# Reading a nanobody interface with an antirestriction protein

Target, an antirestriction protein from an unclassified Aliivibrio (possibly one domain of it): MFHKMAPTAYLILESNIYNFASKYIKDYDGGSWNFEEIEDVWYAYPHIGECVLFNPNNYFEETVDEKIAGLAITMYTYNQLAWHYHGTNNVLCEFFIDRYYTLREHCNSAEIFRFLD

Starting nanobody: QVQLQESGGGLVQAGGSLRLSCAASGSLNSINGMGWYRQAPGKEREFVATILRAGGTLYADSVKGRFTISRDNAKNTVYLQMNSLKPEDTAVYYCAVTLLRSVDTATYDEYWGQGTQVTVSS

The predicted pose of the binder on its target:
């Protein structure tokens, strides 16, 4: 299904992941990223080792490993993009929200759920 | 406007390898994806692989583990290394470039090459 939408959705996703990483990972300065799948849902994580992930809106701030940080940012990005396109581009909205809930269904990290809350 | 030129197609025996190249010329912006699609006779064009400017890669399930996509951003060139080729991989392979114009409105341009034939014999 996602390969039929052309790479546009993934271009949007990738650029927003990096933007949100700069906001919510302390001292993030770019660098390389790794890409993996959970249940055929793509996510990304930075190659930075342990880092401080924070969300000032809910006072989350914890040291986590790079995969936890990346999965948290990716899930946040899927959800934000779904809300952005809701009512204006329902194809993209469904694309992002379906992937958000798939990752949420297979995520068991208390840190991620507290970050997203 | 972007022009695309594929190369590297040909005839190969099953189990063999080919490397496709696609050079893009013209006006490329900062946010783009480059990739490959294929179309076998009598079938719809299907996605094969894409690589995003920052290095994110996506593959169709049918080619995972056998095909590797890569890009050289300085040359605006995308490559598809195809290993362990099967007769089912026989198709015209099209290079495609997507230029994201606006994240807010999800507007984009698509450009397509003319295609290169890959034929895998038994």
């Amino acid at each position: 299904m996602f390969h039929k939408m052309a790479p546009t959705a993934y271009l949007i996703l990738e650029s927003n992941i990096y933007n949100f990483a700069s906001k919510y990972i302390k001292d993030y300065d770019g660098g390389s990223w790794n890409f993996e799948e959970i249940e055929d849902v793509w996510y990304a994580y930075p190659h930075i080792g342990e880092c401080v992930l924070f969300n000032p809106n809910n006072y989350f701030e914890e040291t986590v490993d790079e995969k936890i940080a990346g999965l948290a940012i990716t899930m946040y990005t899927y959800n934000q993009l779904a809300w952005h396109y809701h009512g204006t581009n329902n194809v993209l909205c469904e694309f992002f929200i379906d992937r958000y809930y798939t990752l949420r269904e297979h995520c068991n990290s208390a840190e991620i759920f507290r970050f997203l809350d | 406007q972007v022009q695309l030129q594929e190369s590297g197609g040909g005839l190969v025996q099953a189990g063999g390898s080919l490397r496709l190249s696609c050079a893009a010329s013209g006006s490329l912006n900062s946010i783009n994806g480059m990739g490959w699609y294929r179309q076998a006779p009598g079938k719809e064009r299907e996605f094969v692989a894409t690589i995003l400017r920052a290095g994110g890669t996506l593959y169709a399930d049918s080619v995972k583990g056998r095909f590797t996509i890569s890009r050289d951003n300085a040359k605006n060139t995308v490559y598809l290394q195809m290993n362990s080729l099967k007769p089912e991989d026989t198709a015209v392979y099209y290079c495609a470039v997507t230029l994201l114009r606006s994240v807010d409105t999800a507007t984009y341009d698509e450009y397509w090459g003319q295609g290169t034939q890959v034929t895998v014999s038994s």

The site includes a helical stretch of the target from Ala6 to Tyr18, the strand residues Trp33, Phe35 and Trp42, and a second helical patch around His84 and Tyr85. Numbering runs sequentially along each chain, not by an antibody scheme. Mutations are always in the nanobody, and the residues they touch belong to the target. All structures and outcomes here are computed, and none has been tested experimentally.

## Variant 1

What do I31V, T50S and L52N do together? Leu52 in CDR2 rests on the target's Tyr10, Leu11 and Glu14, while Ile31 grazes Leu11 and Thr50 grazes Pro7.

Prediction: The variant is a much poorer predicted binder, with no reliable pose. Polar asparagine may suit this largely hydrophobic spot badly, but the three effects cannot be separated.

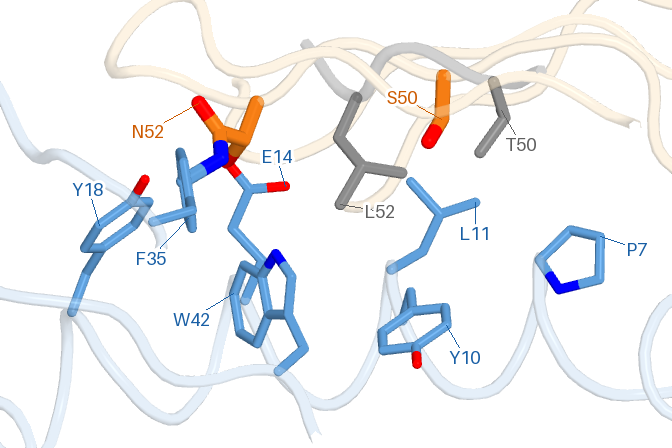
L52N and T50S near the target's Pro7, Tyr10, Leu11 and Glu14, with old side chains gray, new ones orange and target residues blue. Each close-up shows one of several predicted models, with close polar atoms joined by dashes; the discussion ignores those that don't recur across predictions.

## Variant 2

Asn32 in CDR1 only brushes the target's Leu11. What happens when N32Q lengthens it by one carbon?

Prediction: Expected binding is far weaker, and no dependable complex emerges. So light a contact does not explain the loss.

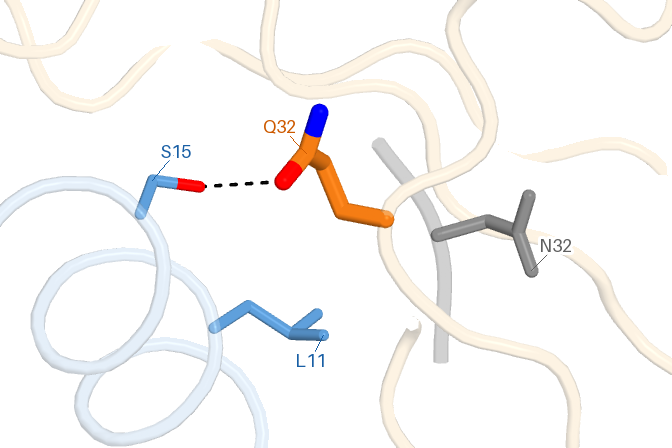
N32Q beside the target's Leu11 and Ser15.

## Variant 3

How do A54E, G56W and V103Y fare? In CDR2, Ala54 touches the target's Glu14 and Tyr18, and the Gly56 backbone hydrogen-bonds to Glu14. In CDR3, the Val103 backbone bonds to Tyr85.

Prediction: This is a poorer predicted binder, and its placement is uncertain. Repulsion between the new glutamate and the target's Glu14 is one possible cause, as is the added aromatic bulk.

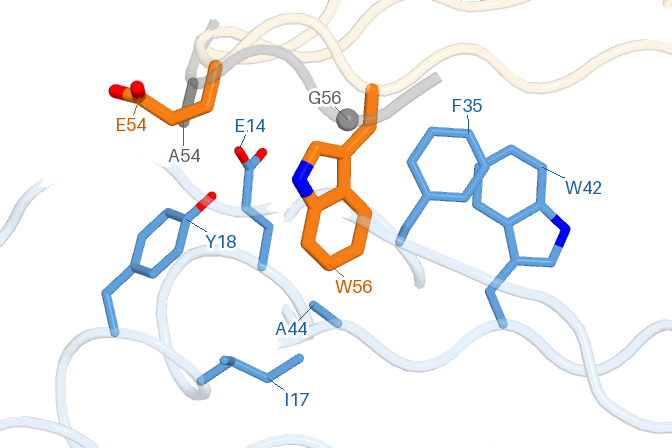
G56W and A54E near the target's Glu14, Tyr18, Phe35 and Trp42.

## Variant 4

Leu58 in CDR2 lies against the target's Tyr10 and Trp42. What does shortening it with L58V do?

Prediction: Expected binding is about the same. Valine keeps Tyr10 and loses Trp42, suggesting that the latter contact adds little here. The starting design stays in place.

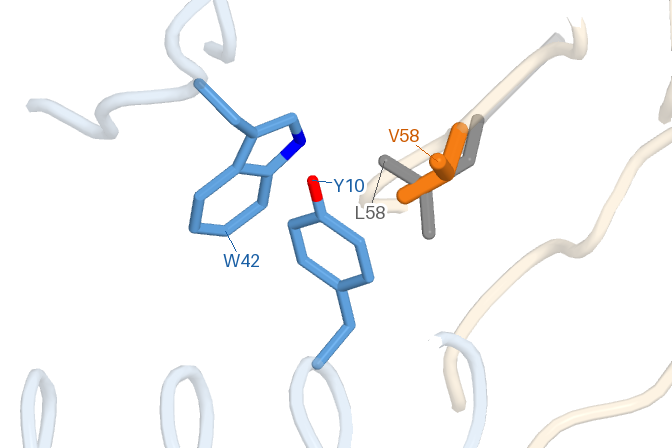
L58V with the target's Tyr10 and Trp42.

## Variant 5

What follows from L100D, at a CDR3 leucine that sits on the target's Leu11 and Ile12?

Prediction: The variant is expected to be a much weaker binder and has no trustworthy pose. Aspartate would have to shed water to meet two hydrocarbon side chains that cannot pair with its charge, a likely reason for the loss.

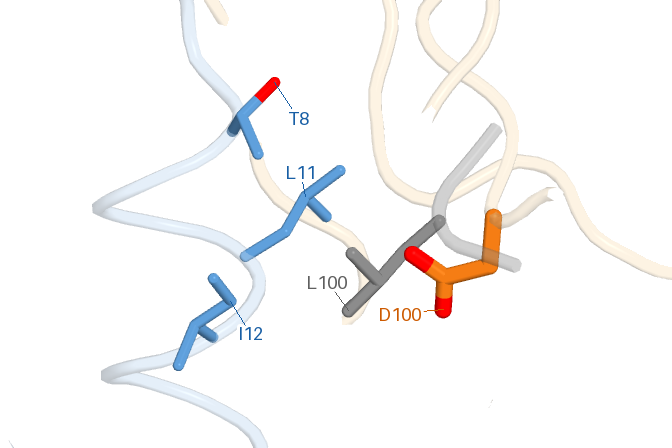
L100D laid onto the earlier design's pose, near the target's Thr8, Leu11 and Ile12.

## Variant 6

Arg53 in CDR2 makes only glancing contact with the target's Glu14. How does R53S compare?

Prediction: It is a better predicted binder and becomes the best design so far. Serine touches Glu14 just as lightly, so the contacts offer no explanation. Perhaps the loop settles more easily without a long, flexible side chain.

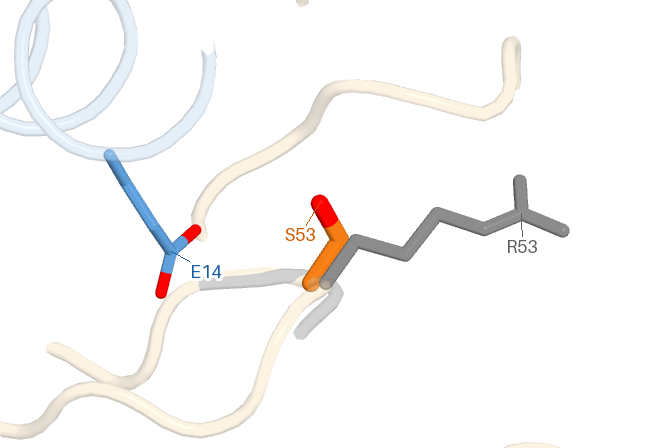
R53S beside the target's Glu14.

## Variant 7

What does G56L do to this design, where Gly56 meets the target's Glu14 through a backbone hydrogen bond?

Prediction: A stronger binder is expected, and G56L is carried forward with R53S. Leucine nestles against the target's Tyr10, Phe35 and Trp42, although the backbone bond drops out and neighboring contacts rearrange. Covering aromatic surface that glycine could not reach probably drives the gain.

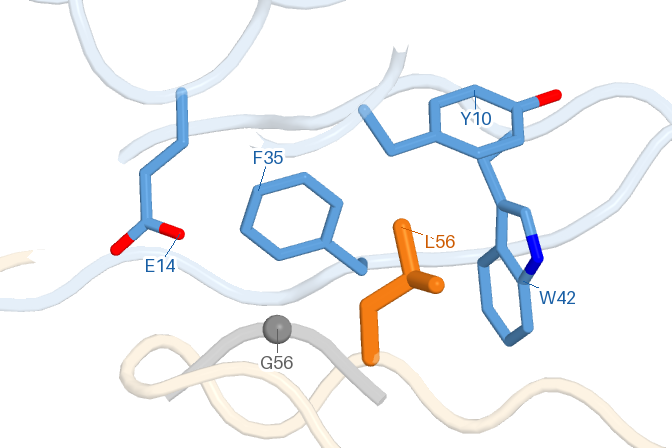
G56L among the target's Tyr10, Glu14, Phe35 and Trp42.

## Variant 8

Thr98 in CDR3 presses on the target's Leu11. What is the effect of the larger, nonpolar T98L?

Prediction: The result is a poorer predicted binder. Leucine only skims the target's Pro7, Thr8 and Leu11. The nanobody's Tyr108 gains contacts, but its Asp104 loses a backbone bond to the target's His84. Leucine may fit this space poorly and displace CDR3.

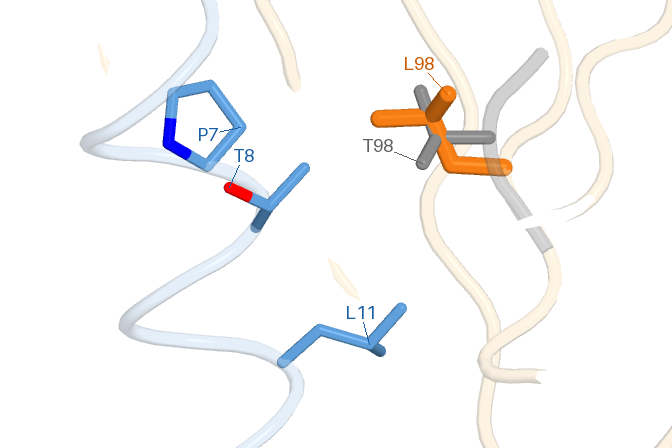
T98L near the target's Pro7, Thr8 and Leu11.

## Variant 9

What comes of combining L52G, A54L and Y108L? Leu52 now touches the target's Tyr10 and Leu11. Ala54 contacts Glu14 and Phe35, with a backbone bond to Glu14, and Tyr108 in CDR3 rests on Thr8.

Prediction: The combination is a better predicted binder, and all three mutations join the best design so far. Leu54 keeps alanine's contacts and extends to the target's Ile17, Tyr18 and Trp33. Gly52 makes little contact, and Leu108 stays on Thr8. The backbones of nanobody residues 54, 55 and 56 now all bond to the target's Glu14. Glycine may let the loop settle while Leu54 covers more hydrophobic surface, though no mutation can be credited alone.

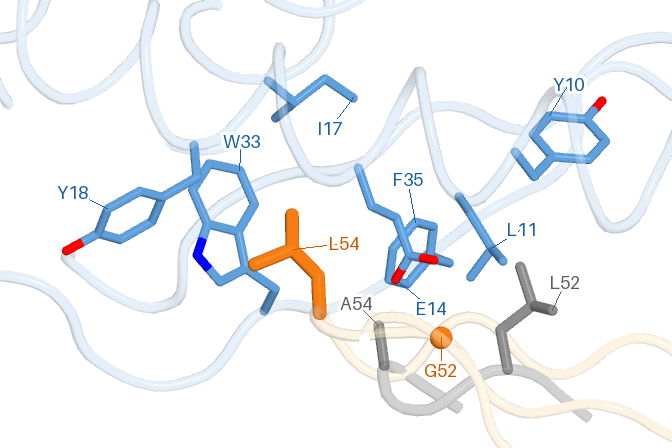
A54L and L52G with the target's Leu11, Glu14, Ile17, Tyr18, Trp33 and Phe35.

## Variant 10

Leu56 lies against the target's Tyr10, Phe35 and Trp42, and its backbone bonds to Glu14. How does the bulkier L56W do?

Prediction: It is expected to be a weaker binder. Tryptophan keeps the aromatic partners, reaches Pro7 and Leu11, and hydrogen-bonds to Glu14. However, the nanobody's Gly55 loses its bond to Glu14, Leu54 leaves Ile17, and Thr98 leaves Leu11. The large ring seems to gain contacts at its neighbors' expense.

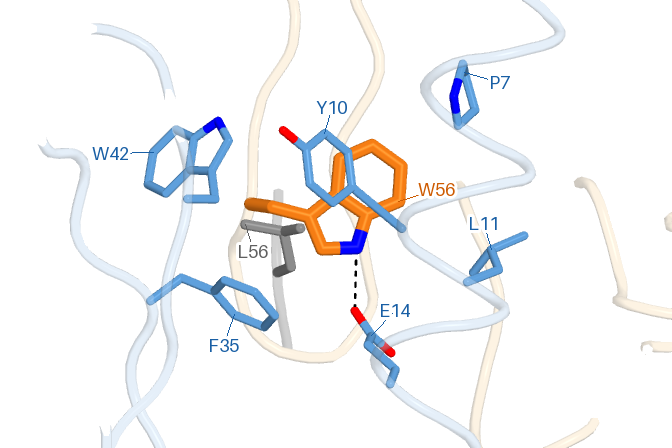
L56W with the target's Pro7, Tyr10, Leu11, Glu14, Phe35 and Trp42.

## Variant 11

What about S102D, A106V and T107R in CDR3? Ser102 and Thr107 have no lasting target contact, and Ala106 grazes the target's Ile12, Tyr85, Asn89 and Leu92.

Prediction: Together they make a poorer predicted binder. Val106 sits more firmly on Tyr85 and Leu92, and neither new charge finds a steady target partner. The nanobody's Leu54 slips off Ile17, but the contacts point to no clear cause.

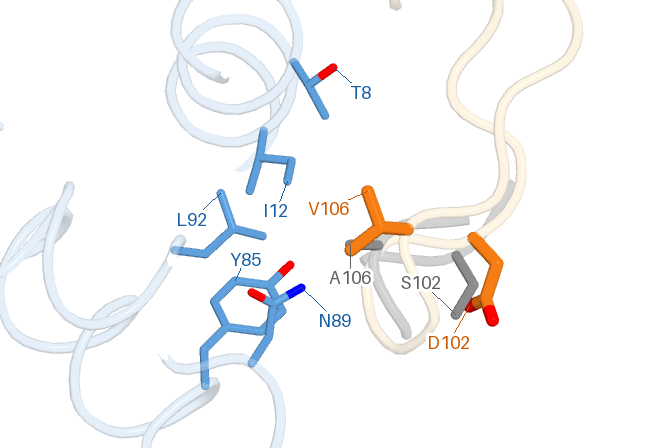
A106V and S102D with the target's Ile12, Tyr85, Asn89 and Leu92.

## Variant 12

How does CDR2 respond to G52R, L54M and L56V? Gly52 brushes the target's Leu11 and Glu14, while the two leucines cover its aromatic patch and bond to Glu14 through their backbones.

Prediction: A far weaker binder is expected, with no credible pose. Arginine may crowd the loop, or the leucines' replacements may fit less well. The effects are not isolated.

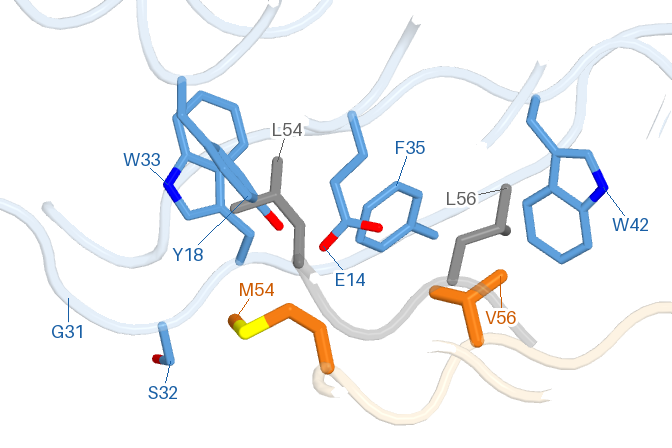
L54M and L56V near the target's Glu14, Tyr18, Trp33, Phe35 and Trp42.

## Variant 13

What happens when L56G restores the original glycine, in place of the leucine that touches the target's Tyr10, Phe35 and Trp42?

Prediction: This is a much poorer predicted binder. Position 56 keeps its backbone bond to the target's Glu14 but loses all three aromatic contacts, and the bond from Gly55 disappears too. Leucine likely both covers the patch and steadies the loop.

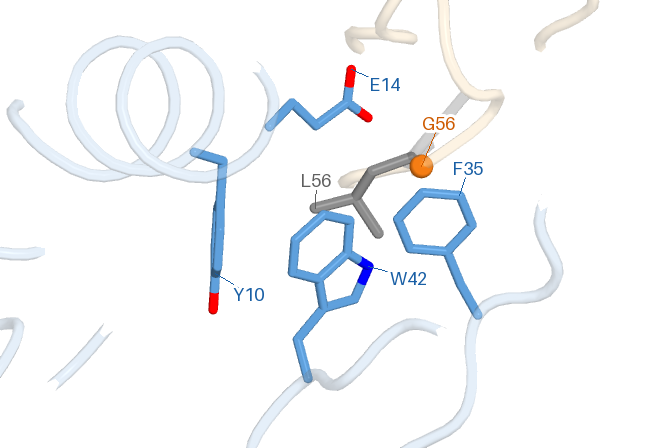
L56G with the target's Tyr10, Glu14, Phe35 and Trp42.

## Variant 14

What do S53G, G55I and D104A change? Ser53 skims the target's Glu14 and Ser15, and the Gly55 backbone bonds to Glu14. Asp104 leans on His84 and bonds to it through the backbone.

Prediction: Expected binding is much weaker. Gly53 gains a backbone bond to Glu14, and Ala104 keeps only the bond to His84. Ile55 reaches Trp33 and Trp42 but lacks glycine's bond. Both CDR2 leucines lose the target's Phe35, so a distorted loop is a plausible cause.

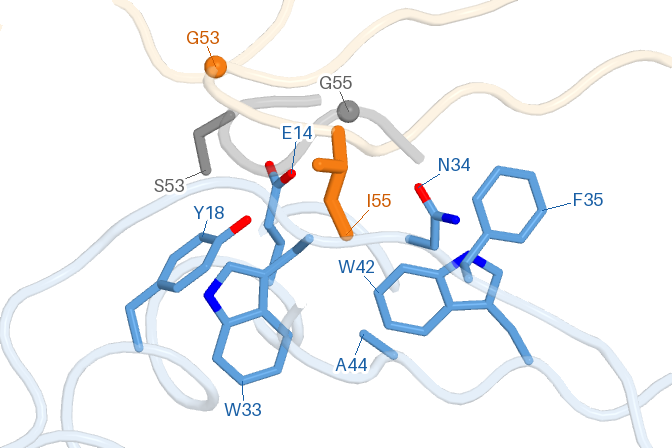
G55I and S53G near the target's Glu14, Trp33, Phe35 and Trp42.

## Variant 15

How do T50S, L54I and L100R perform? Thr50 grazes the target's Pro7 and Leu100 rests on Ile12. Leu54 contacts Glu14, Ile17, Tyr18, Trp33 and Phe35.

Prediction: They give a far poorer predicted binder, in a shifted pose. Ile54 retains leucine's partners, Ser50 has no steady contact, and Arg100 lies on Tyr18 instead of Ile12. CDR3 also loses its hold on the target's Thr8 and Leu11. As with aspartate, a charge at 100 may be the trouble, though here it is not tested alone.

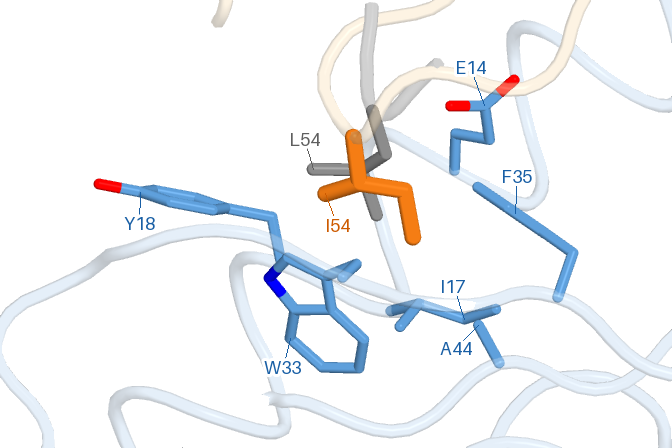
L54I with the target's Glu14, Ile17, Tyr18, Trp33 and Phe35.

## Variant 16

What results from L58V, Y59I and A106T? Leu58 now touches the target's Ala6, Pro7 and Tyr10. Tyr59 brushes Phe2, and Ala106 sits lightly against Ile12, Tyr85, Asn89 and Leu92.

Prediction: The variant is expected to be a much weaker binder, and the pose moves. Val58 keeps only Tyr10, and Ile59 has no steady partner. Thr106 hydrogen-bonds to His84 and Tyr85, but CDR3 gives up its packing on Thr8 and Ile12. The new polar contacts apparently do not make up for the lost packing.

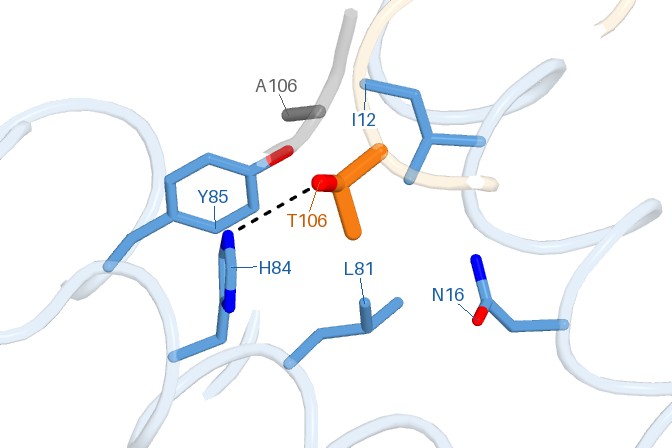
A106T near the target's Ile12, Asn16, His84 and Tyr85, with the old binder laid onto the new pose.

## What does this target want from a binder?

The best design overall is variant 9, carrying L52G, R53S, A54L, G56L and Y108L. It is a far better predicted binder than the start, with a confidently modelled interface.

Final sequence: QVQLQESGGGLVQAGGSLRLSCAASGSLNSINGMGWYRQAPGKEREFVATIGSLGLTLYADSVKGRFTISRDNAKNTVYLQMNSLKPEDTAVYYCAVTLLRSVDTATLDEYWGQGTQVTVSS

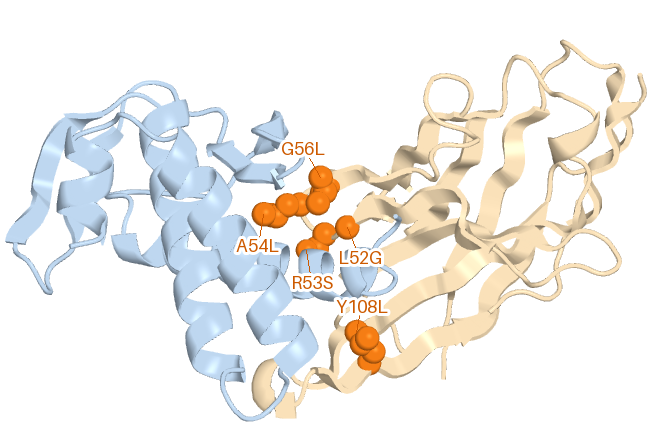
The whole final complex, with the target pale blue, the nanobody pale orange and side chains that differ from the start as orange spheres.

The predictions favor a CDR2 whose backbone at 54 to 56 hydrogen-bonds to the target's Glu14, while two leucines cover the surrounding hydrophobic surface. Leu54 meets Ile17, Tyr18, Trp33 and Phe35, and Leu56 meets Tyr10, Phe35 and Trp42. The evidence is clearest at 56, where leucine outperforms both glycine and tryptophan. Small residues accompany them: serine at 53, and glycines at 52 and 55 that are tested only alongside other mutations.

Elsewhere, the favored design sets Phe47 and Leu58 around the target's Pro7, and places Thr98, Leu100 and Leu108 on its Leu11, Ile12 and Thr8. The nanobody's backbone at 103 and 104 bonds to the target's Tyr85 and His84.

The predictions argue against a charge at 100, leucine at 98 and glutamine at 32, and against adding contacts that dislodge the existing hydrophobic packing or the backbone bonds to Glu14.